The binder covers a mostly helical surface of the target, a prophage antirepressor from the Terrabacteria group (the sequence may represent one domain). This surface combines nonpolar side chains, exposed backbone, and charges of both signs.

Target sequence: MKTFNFKGLDFRVIERGGDPWFVAKDVCDVLGIRSDTVRAVLDADEVAETNPNSIGVASGGRNPLIINEPGLYSLILRSRKERAREFKRWVTHEVLPAIRQTENYVSPGGEGARHAPRSRGGDDGSGSGVL

Starting binder, a 93-residue minibinder: MLSEKEVEKKVRKLIKEARKRYREYKKVLKKNGKPSEETYVAYSRLDDVLVELRMVIRKYGLKDKKLKREFKEVYKIYKEVANLEIAQLLSQD

The two are predicted to dock like this:
Amino acid sequence: MKTFNFKGLDFRVIERGGDPWFVAKDVCDVLGIRSDTVRAVLDADEVAETNPNSIGVASGGRNPLIINEPGLYSLILRSRKERAREFKRWVTHEVLPAIRQTENYVSPGGEGARHAPRSRGGDDGSGSGVL
Amino acid sequence: MLSEKEVEKKVRKLIKEARKRYREYKKVLKKNGKPSEETYVAYSRLDDVLVELRMVIRKYGLKDKKLKREFKEVYKIYKEVANLEIAQLLSQD
Repeated sequence: MKTFNFKGLDFRVIERGGDPWFVAKDVCDVLGIRSDTVRAVLDADEVAETNPNSIGVASGGRNPLIINEPGLYSLILRSRKERAREFKRWVTHEVLPAIRQTENYVSPGGEGARHAPRSRGGDDGSGSGVL
Repeated sequence: MLSEKEVEKKVRKLIKEARKRYREYKKVLKKNGKPSEETYVAYSRLDDVLVELRMVIRKYGLKDKKLKREFKEVYKIYKEVANLEIAQLLSQD
């Protein structure tokens, strides 16, 4: 799991089958939309439940929702706020490239939120993406 | 809680409204030639109905086979509209 920060809000990303999936609550909080609309807007293959442990949350209650990249754009589209445009730009220009760069470059130490070859190498730049 | 008959009536009304708002979207799209601020407004009106329609169906269920088919048809239309608006969104910097 990787955690990015957008204007003081956490934005958690996990990998499933080589694809990025986003914590739906984080997206909804950024966009100012109700999380109970996620399943009403998205297709069944755009949303899933995940284990609380996979996003660093203790077990208990409902399993968190995650959404894939098409699902993310569908939610962004529903918001008319300037924040949604900024968020979309940030995701496409910062978050997704950072994830893809990490996938293409793997070291024995791997990539962690606070460490990995790329986080120390400087070309990752997002804090702790050191190889 | 709505009865099955009340759910069906509500779903029929929402499907009819969705088809109407889709026709409005098509007119605005033809007028503009491509997705625009005006088409986004028309999309938003269609989206409002589809969100309500899906929430009703998720909460109460829908057993009527004809209404399920009609819902599937309007949902497909909605996704085509949403995909056009997403493509426009992604083409912006």

The starting binder engages the target through helices 2 and 3. Binder Y40, Y43, E85, I86 and L89 gather around target L77, binder R54 hydrogen-bonds to the backbone of target A40 and L42, and binder D47 and K79 pair with opposite charges. All structures and outcomes described here are computed predictions, not measurements. Each step edits the template, meaning the best binder so far, and is compared with it.

## Step 1: R54Y+I86T

Computed against the template, R54Y+I86T is strongly negative for binding. The variant has no reliable pose. In the template, R54 (helix 2) hydrogen-bonds to the target backbone, and I86 (helix 3) rests on target S74 and L77. Tyrosine lacks arginine's array of donors, and threonine is smaller and more polar than isoleucine, so either edit could be responsible.

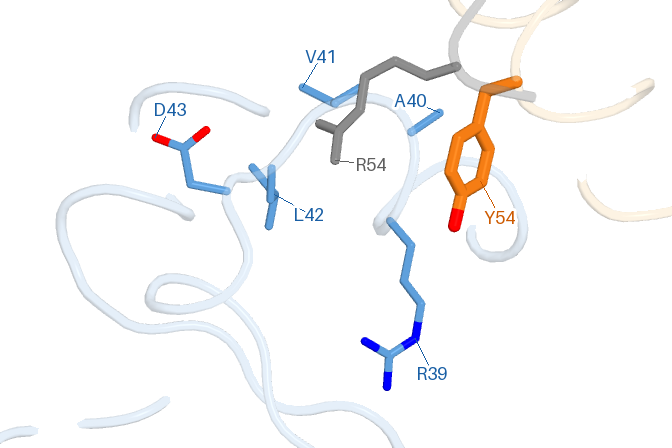
R54Y near target R39, A40, V41, L42 and D43, with the old side chain gray, the new one orange and target residues blue. In every panel, a dashed line is a polar contact in that particular model; only those that persist from model to model count as bonds in the text.

## Step 2: D47A

With D47A in place, the binder is predicted to bind more tightly. This helix 2 position gives up its salt bridge to target R78 but still touches that side chain, and binder D48 takes over the pairing. Binder L89 loses contact with target I76. One acid may serve R78 better than two crowded neighbours. D47A enters the template.

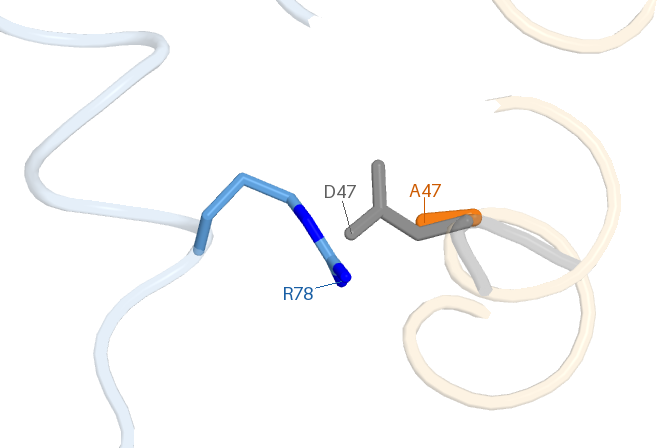
D47A beside target R78.

## Step 3: L50M+R58L

For L50M+R58L, predicted binding is higher. On helix 2, R58 places its positive charge close to target R39, whereas leucine lies against both R39 and A40. Relief of repulsion and added nonpolar contact are plausible causes. Position 50 has no persistent target contact before or after, though a contribution cannot be excluded. Both edits are carried forward.

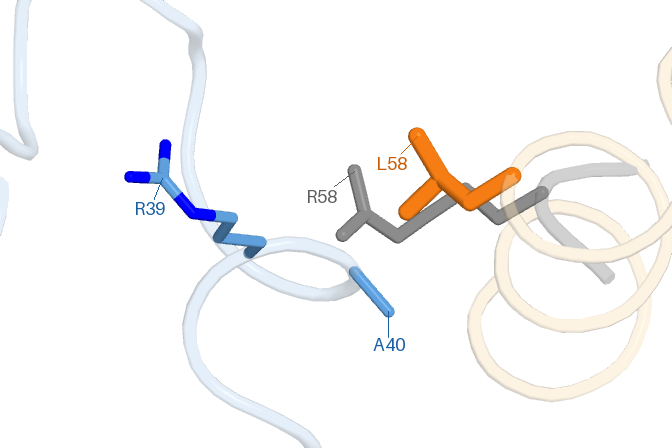
R58L beside target R39 and A40.

## Step 4: K79R+L89F

For K79R+L89F, the prediction is much worse binding. On helix 3, R79 keeps the salt bridge to target D43 and adds target E46. F89 spreads over target I76, L77, R85 and K88, but the backbone hydrogen bond from position 89 to K88 disappears, as does binder E85's contact with L77. The ring may displace useful interactions. The template is unchanged.

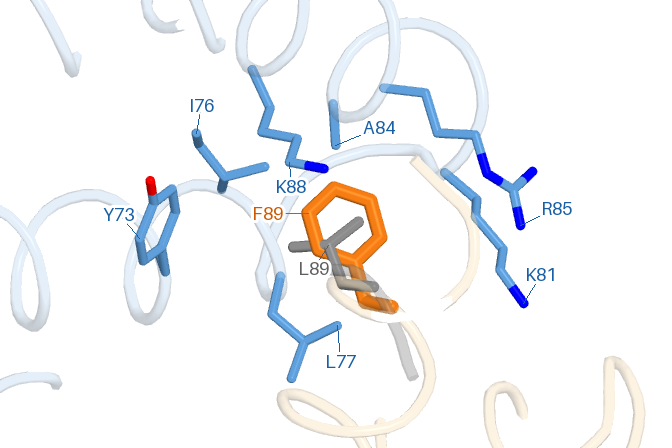
L89F among target Y73, I76, L77, K81, A84, R85 and K88.

## Step 5: I86V+L89F

After I86V+L89F, the binder is expected to bind far more loosely. V86 keeps isoleucine's contact with target L77, and binder V51 gains one with target V41. With F89, the hydrogen bond to target K88 and binder E85's contact with L77 again vanish. This recurrence points to phenylalanine, and neither edit is kept.

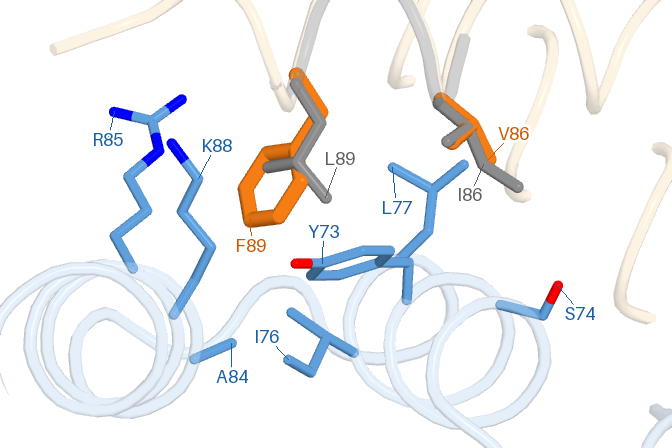
L89F and I86V near target Y73, S74, I76, L77, A84, R85 and K88.

## Step 6: K9E+S44D

The K9E+S44D mutant leaves modelled binding essentially preserved. Position 9, on helix 1, makes no lasting target contact. On helix 2, S44 only grazes target R78, while D44 forms a backbone hydrogen bond with it and salt bridges to R78 and R80. Binder D48 also reaches R80. The cost of stripping water from these charges may offset their attraction. The template stands.

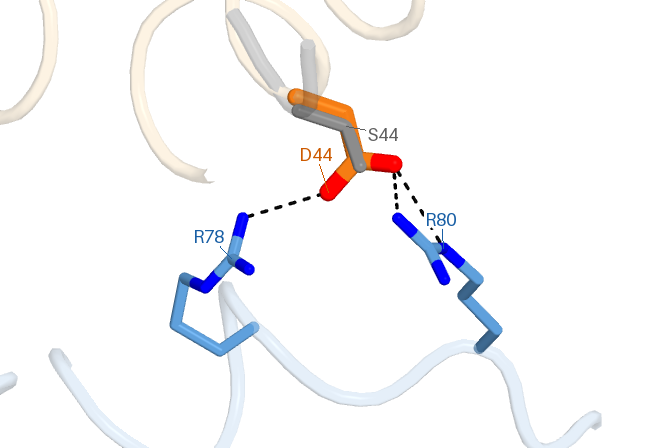
S44D beside target R78 and R80.

## Step 7: A82V+I86V

Computed against the template, A82V+I86V is positive for binding. The edits lie one turn apart on helix 3. V82 brushes target S74 as well as L77, and position 86 trades L77 for target Y73. Enlarging one side chain while trimming the other may improve the fit, although their effects are not separated. Both join the template.

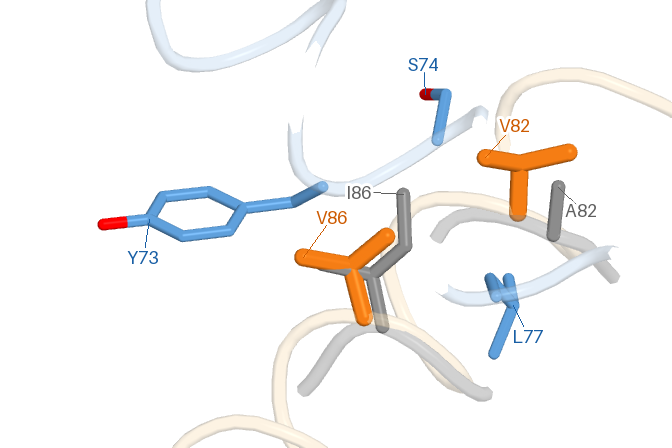
I86V and A82V facing target Y73, S74 and L77.

## Step 8: E37D+A47V

With E37D+A47V, the binder is predicted to bind more loosely. On helix 2, E37 forms a salt bridge with target R80 that aspartate, being shorter, appears unable to reach. V47 touches target R78 as alanine does, but suits a helix less well. Binder L89 gains contact with target L77, while binder R54 loses its hydrogen bond to the R39 backbone. Neither edit is retained.

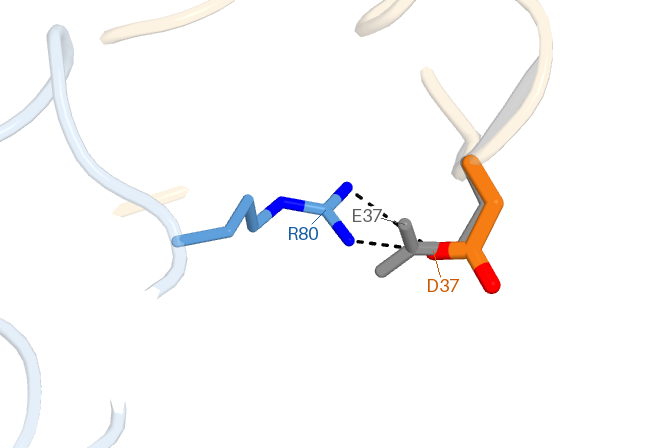
E37D near target R80.

## Step 9: E85D

For E85D, predicted binding is lower. Both acids contact target L77 from helix 3, so the contacts alone do not explain the loss. Glutamate's extra methylene may offer leucine more nonpolar surface, and glutamate is also the better helix former. The template keeps E85.

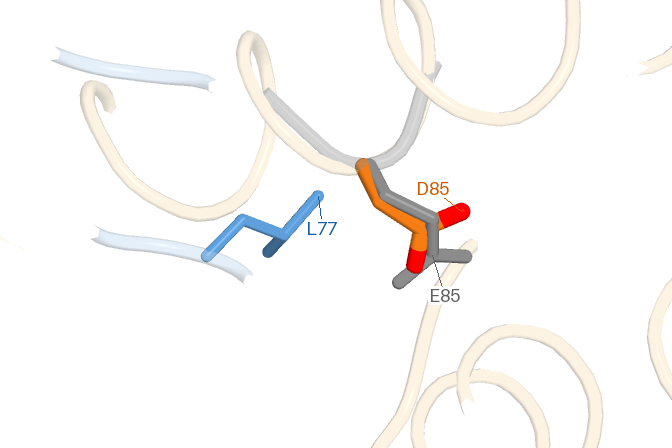
E85D beside target L77.

## Step 10: L90A

For L90A, the prediction is worse binding. Near the end of helix 3, L90 lies against target Y73, and alanine no longer holds that contact. This single edit suggests that covering the aromatic ring takes a sizeable nonpolar side chain. L90 stays.

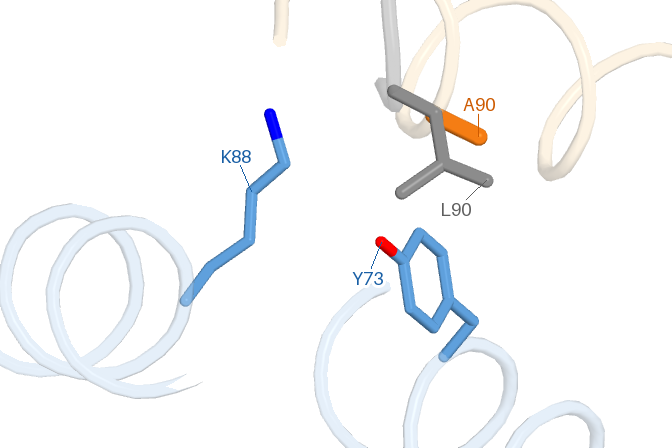
L90A near target Y73 and K88.

## Step 11: D48L+D93W

After D48L+D93W, the binder is expected to bind far more loosely, and it cannot be placed with confidence. In the template, D48 pairs with target R78, while the binder's terminal D93 pairs with target K88 and touches target H93. Replacing both acids with bulky hydrophobic residues plausibly leaves these target charges without partners. The pair is discarded.

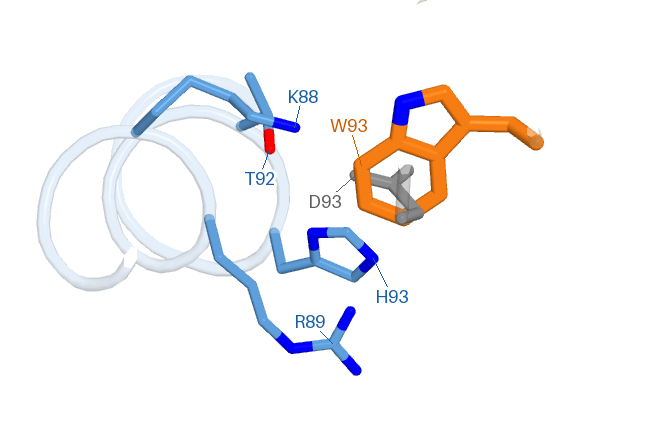
D93W, overlaid on the template's pose, near target K88, R89, T92 and H93.

## Step 12: R54V+V82A

The R54V+V82A mutant shows sharply diminished binding in the model, with no dependable pose. The template's R54 hydrogen-bonds to the backbone of target R39, A40 and L42, which a valine side chain cannot do. V82A merely restores a residue that earlier templates tolerate, making R54V the likelier cause. The template is unchanged.

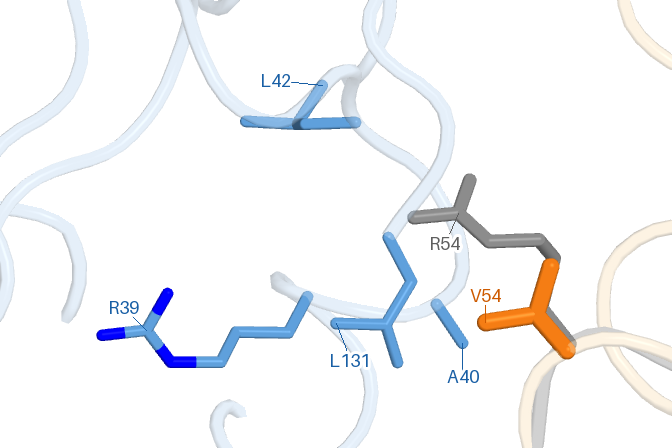
R54V, overlaid on the template's pose, near target R39, A40, L42 and L131.

## Step 13: I77A+L89F

Computed against the template, I77A+L89F is negative for binding. Binder position 77, on helix 3, has no stable target contact in either form. F89 adds target L77 and this time keeps the hydrogen bond to K88, so losing that bond cannot be the whole problem with phenylalanine. Binder R54 loses its bond to the target A40 backbone, perhaps reflecting a disturbed fit. Neither edit is kept.

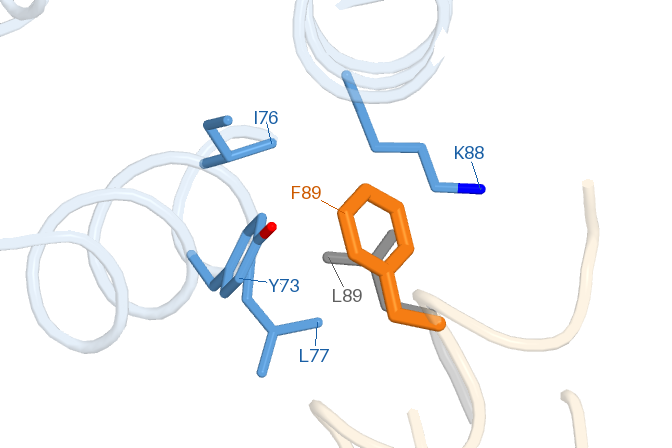
L89F among target Y73, I76, L77 and K88.

## Step 14: S44G

With S44G, the binder is predicted to bind about as before. Glycine, like serine, has only marginal contact with target R78. Together with step 6, this suggests that side chain identity matters little here. The template retains S44.

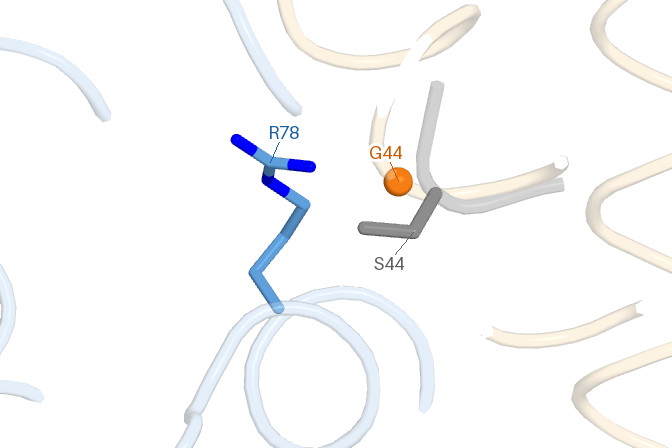
S44G near target R78.

## Step 15: L89A

For L89A, predicted binding is lower. Alanine keeps the backbone hydrogen bond to target K88 but loses leucine's side chain contacts with I76 and K88. The pose shifts, and binder R54 loses its bond to the target A40 backbone. Leucine's bulk apparently helps seat the binder, and L89 stays.

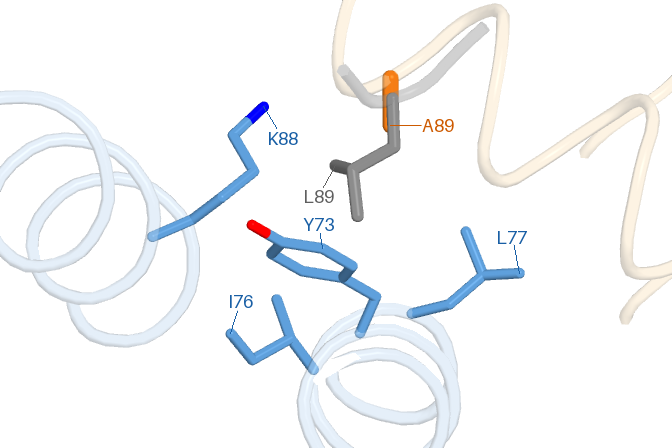
L89A among target Y73, I76, L77 and K88.

## Step 16: V11S+K79R

For V11S+K79R, the prediction is better binding. Position 11, on helix 1, has no regular target contact either way. K79 pairs with target D43 and E46, whereas R79 pairs only with E46, so the contacts do not account for the gain and neither edit can be credited alone. The result does strengthen the case against L89F in step 4. Both edits enter the template.

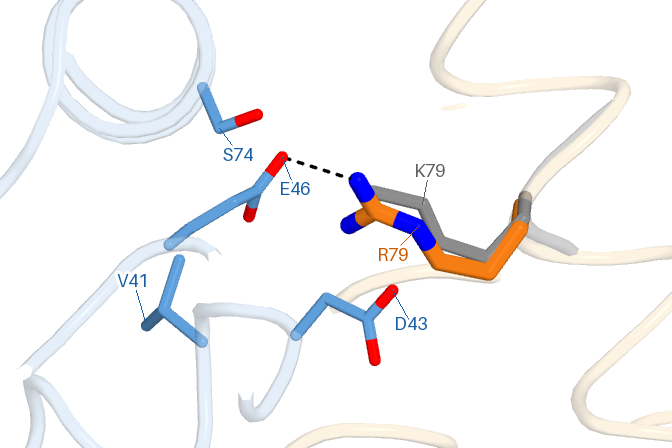
K79R near target V41, D43, E46 and S74.

## Step 17: E85I+L89F

After E85I+L89F, the binder is expected to bind far more loosely. I85 still touches target L77, and F89 also reaches it, but the hydrogen bond to target K88 is lost and binder Y43 leaves L77. Binder R79 gains a salt bridge with target D43. Crowding around L77 is a possible explanation. The template stands.

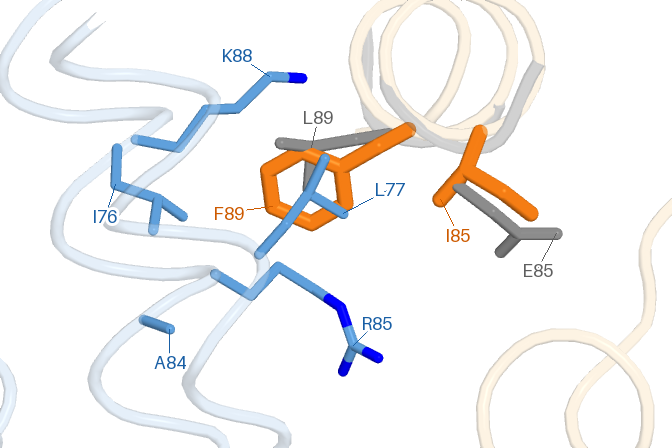
L89F and E85I near target I76, L77, A84, R85 and K88, with the old binder overlaid on the new pose.

## Step 18: E85D+L89N

The E85D+L89N mutant has greatly diminished predicted binding and no trustworthy pose. E85D is already unfavourable alone, and asparagine puts a polar amide where leucine meets target I76 and K88. The larger loss suggests that position 89 needs nonpolar character as well as size. Neither edit is retained.

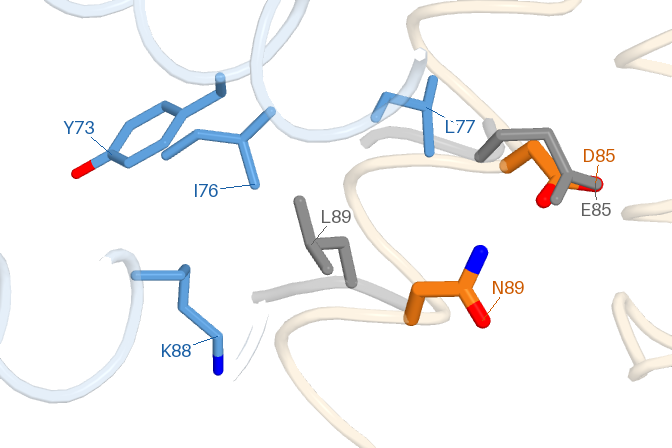
L89N and E85D, overlaid on the template's pose, near target Y73, I76, L77 and K88.

## Step 19: Y40F+R54E

Computed against the template, Y40F+R54E is strongly negative for binding. On helix 2, F40 still rests on target L77 but, lacking the hydroxyl, loses the hydrogen bond to its backbone, along with contact to R80. E54 touches target A40 but cannot donate arginine's hydrogen bonds to the backbone. Either loss could matter, and the template is unchanged.

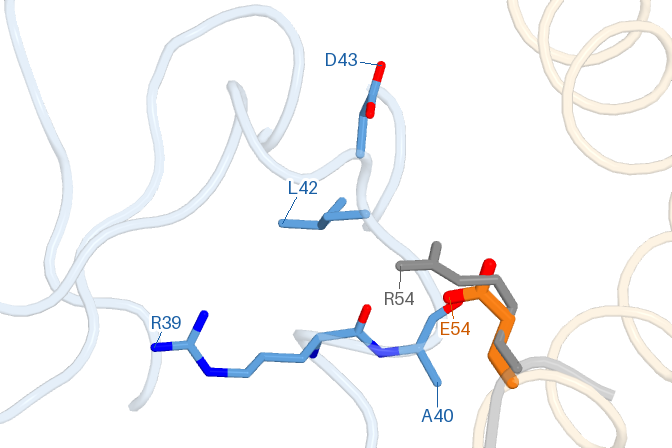
R54E near target R39, A40, L42 and D43.

## What the predictions favour

The best design is the template from step 16, carrying V11S+D47A+L50M+R58L+K79R+A82V+I86V. Its modelled interface is confident, and it is predicted to bind far better than the starting binder.

Final sequence: MLSEKEVEKKSRKLIKEARKRYREYKKVLKKNGKPSEETYVAYSRLADVMVELRMVILKYGLKDKKLKREFKEVYKIYREVVNLEVAQLLSQD

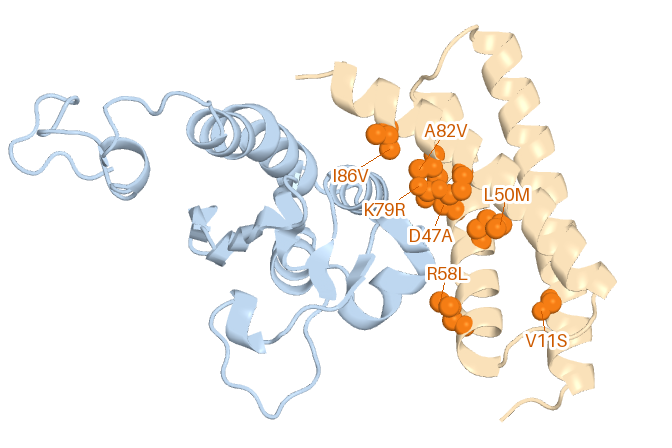
The final complex, with the target pale blue, the binder pale orange and side chains that differ from the start as orange spheres.

Around target Y73, I76 and L77, the predictions favour closely fitted, largely nonpolar contact: binder Y40 and Y43, glutamate over aspartate at 85, valines at 82 and 86, and leucines at 89 and 90. Alanine appears too small at 89 and 90. Every variant with F89 fares worse despite the ring's wider reach, although that edit is never tested alone.

At the backbone of target R39, A40 and L42, the predictions favour arginine at binder position 54. Each replacement accompanies a large predicted loss, always alongside a second edit. Nearby, nonpolar V51, M55 and L58 cover target R39 to V41, and a positive charge at 58 seems best avoided.

Among the charged contacts, the favoured arrangement has binder A47 and D48 facing target R78, a basic residue at 79 facing E46, and Y75 hydrogen-bonding to D43. Shortening binder E37 or making D48 and D93 hydrophobic appears in variants with weaker predicted binding, while extra salt bridges from position 44 bring no evident gain.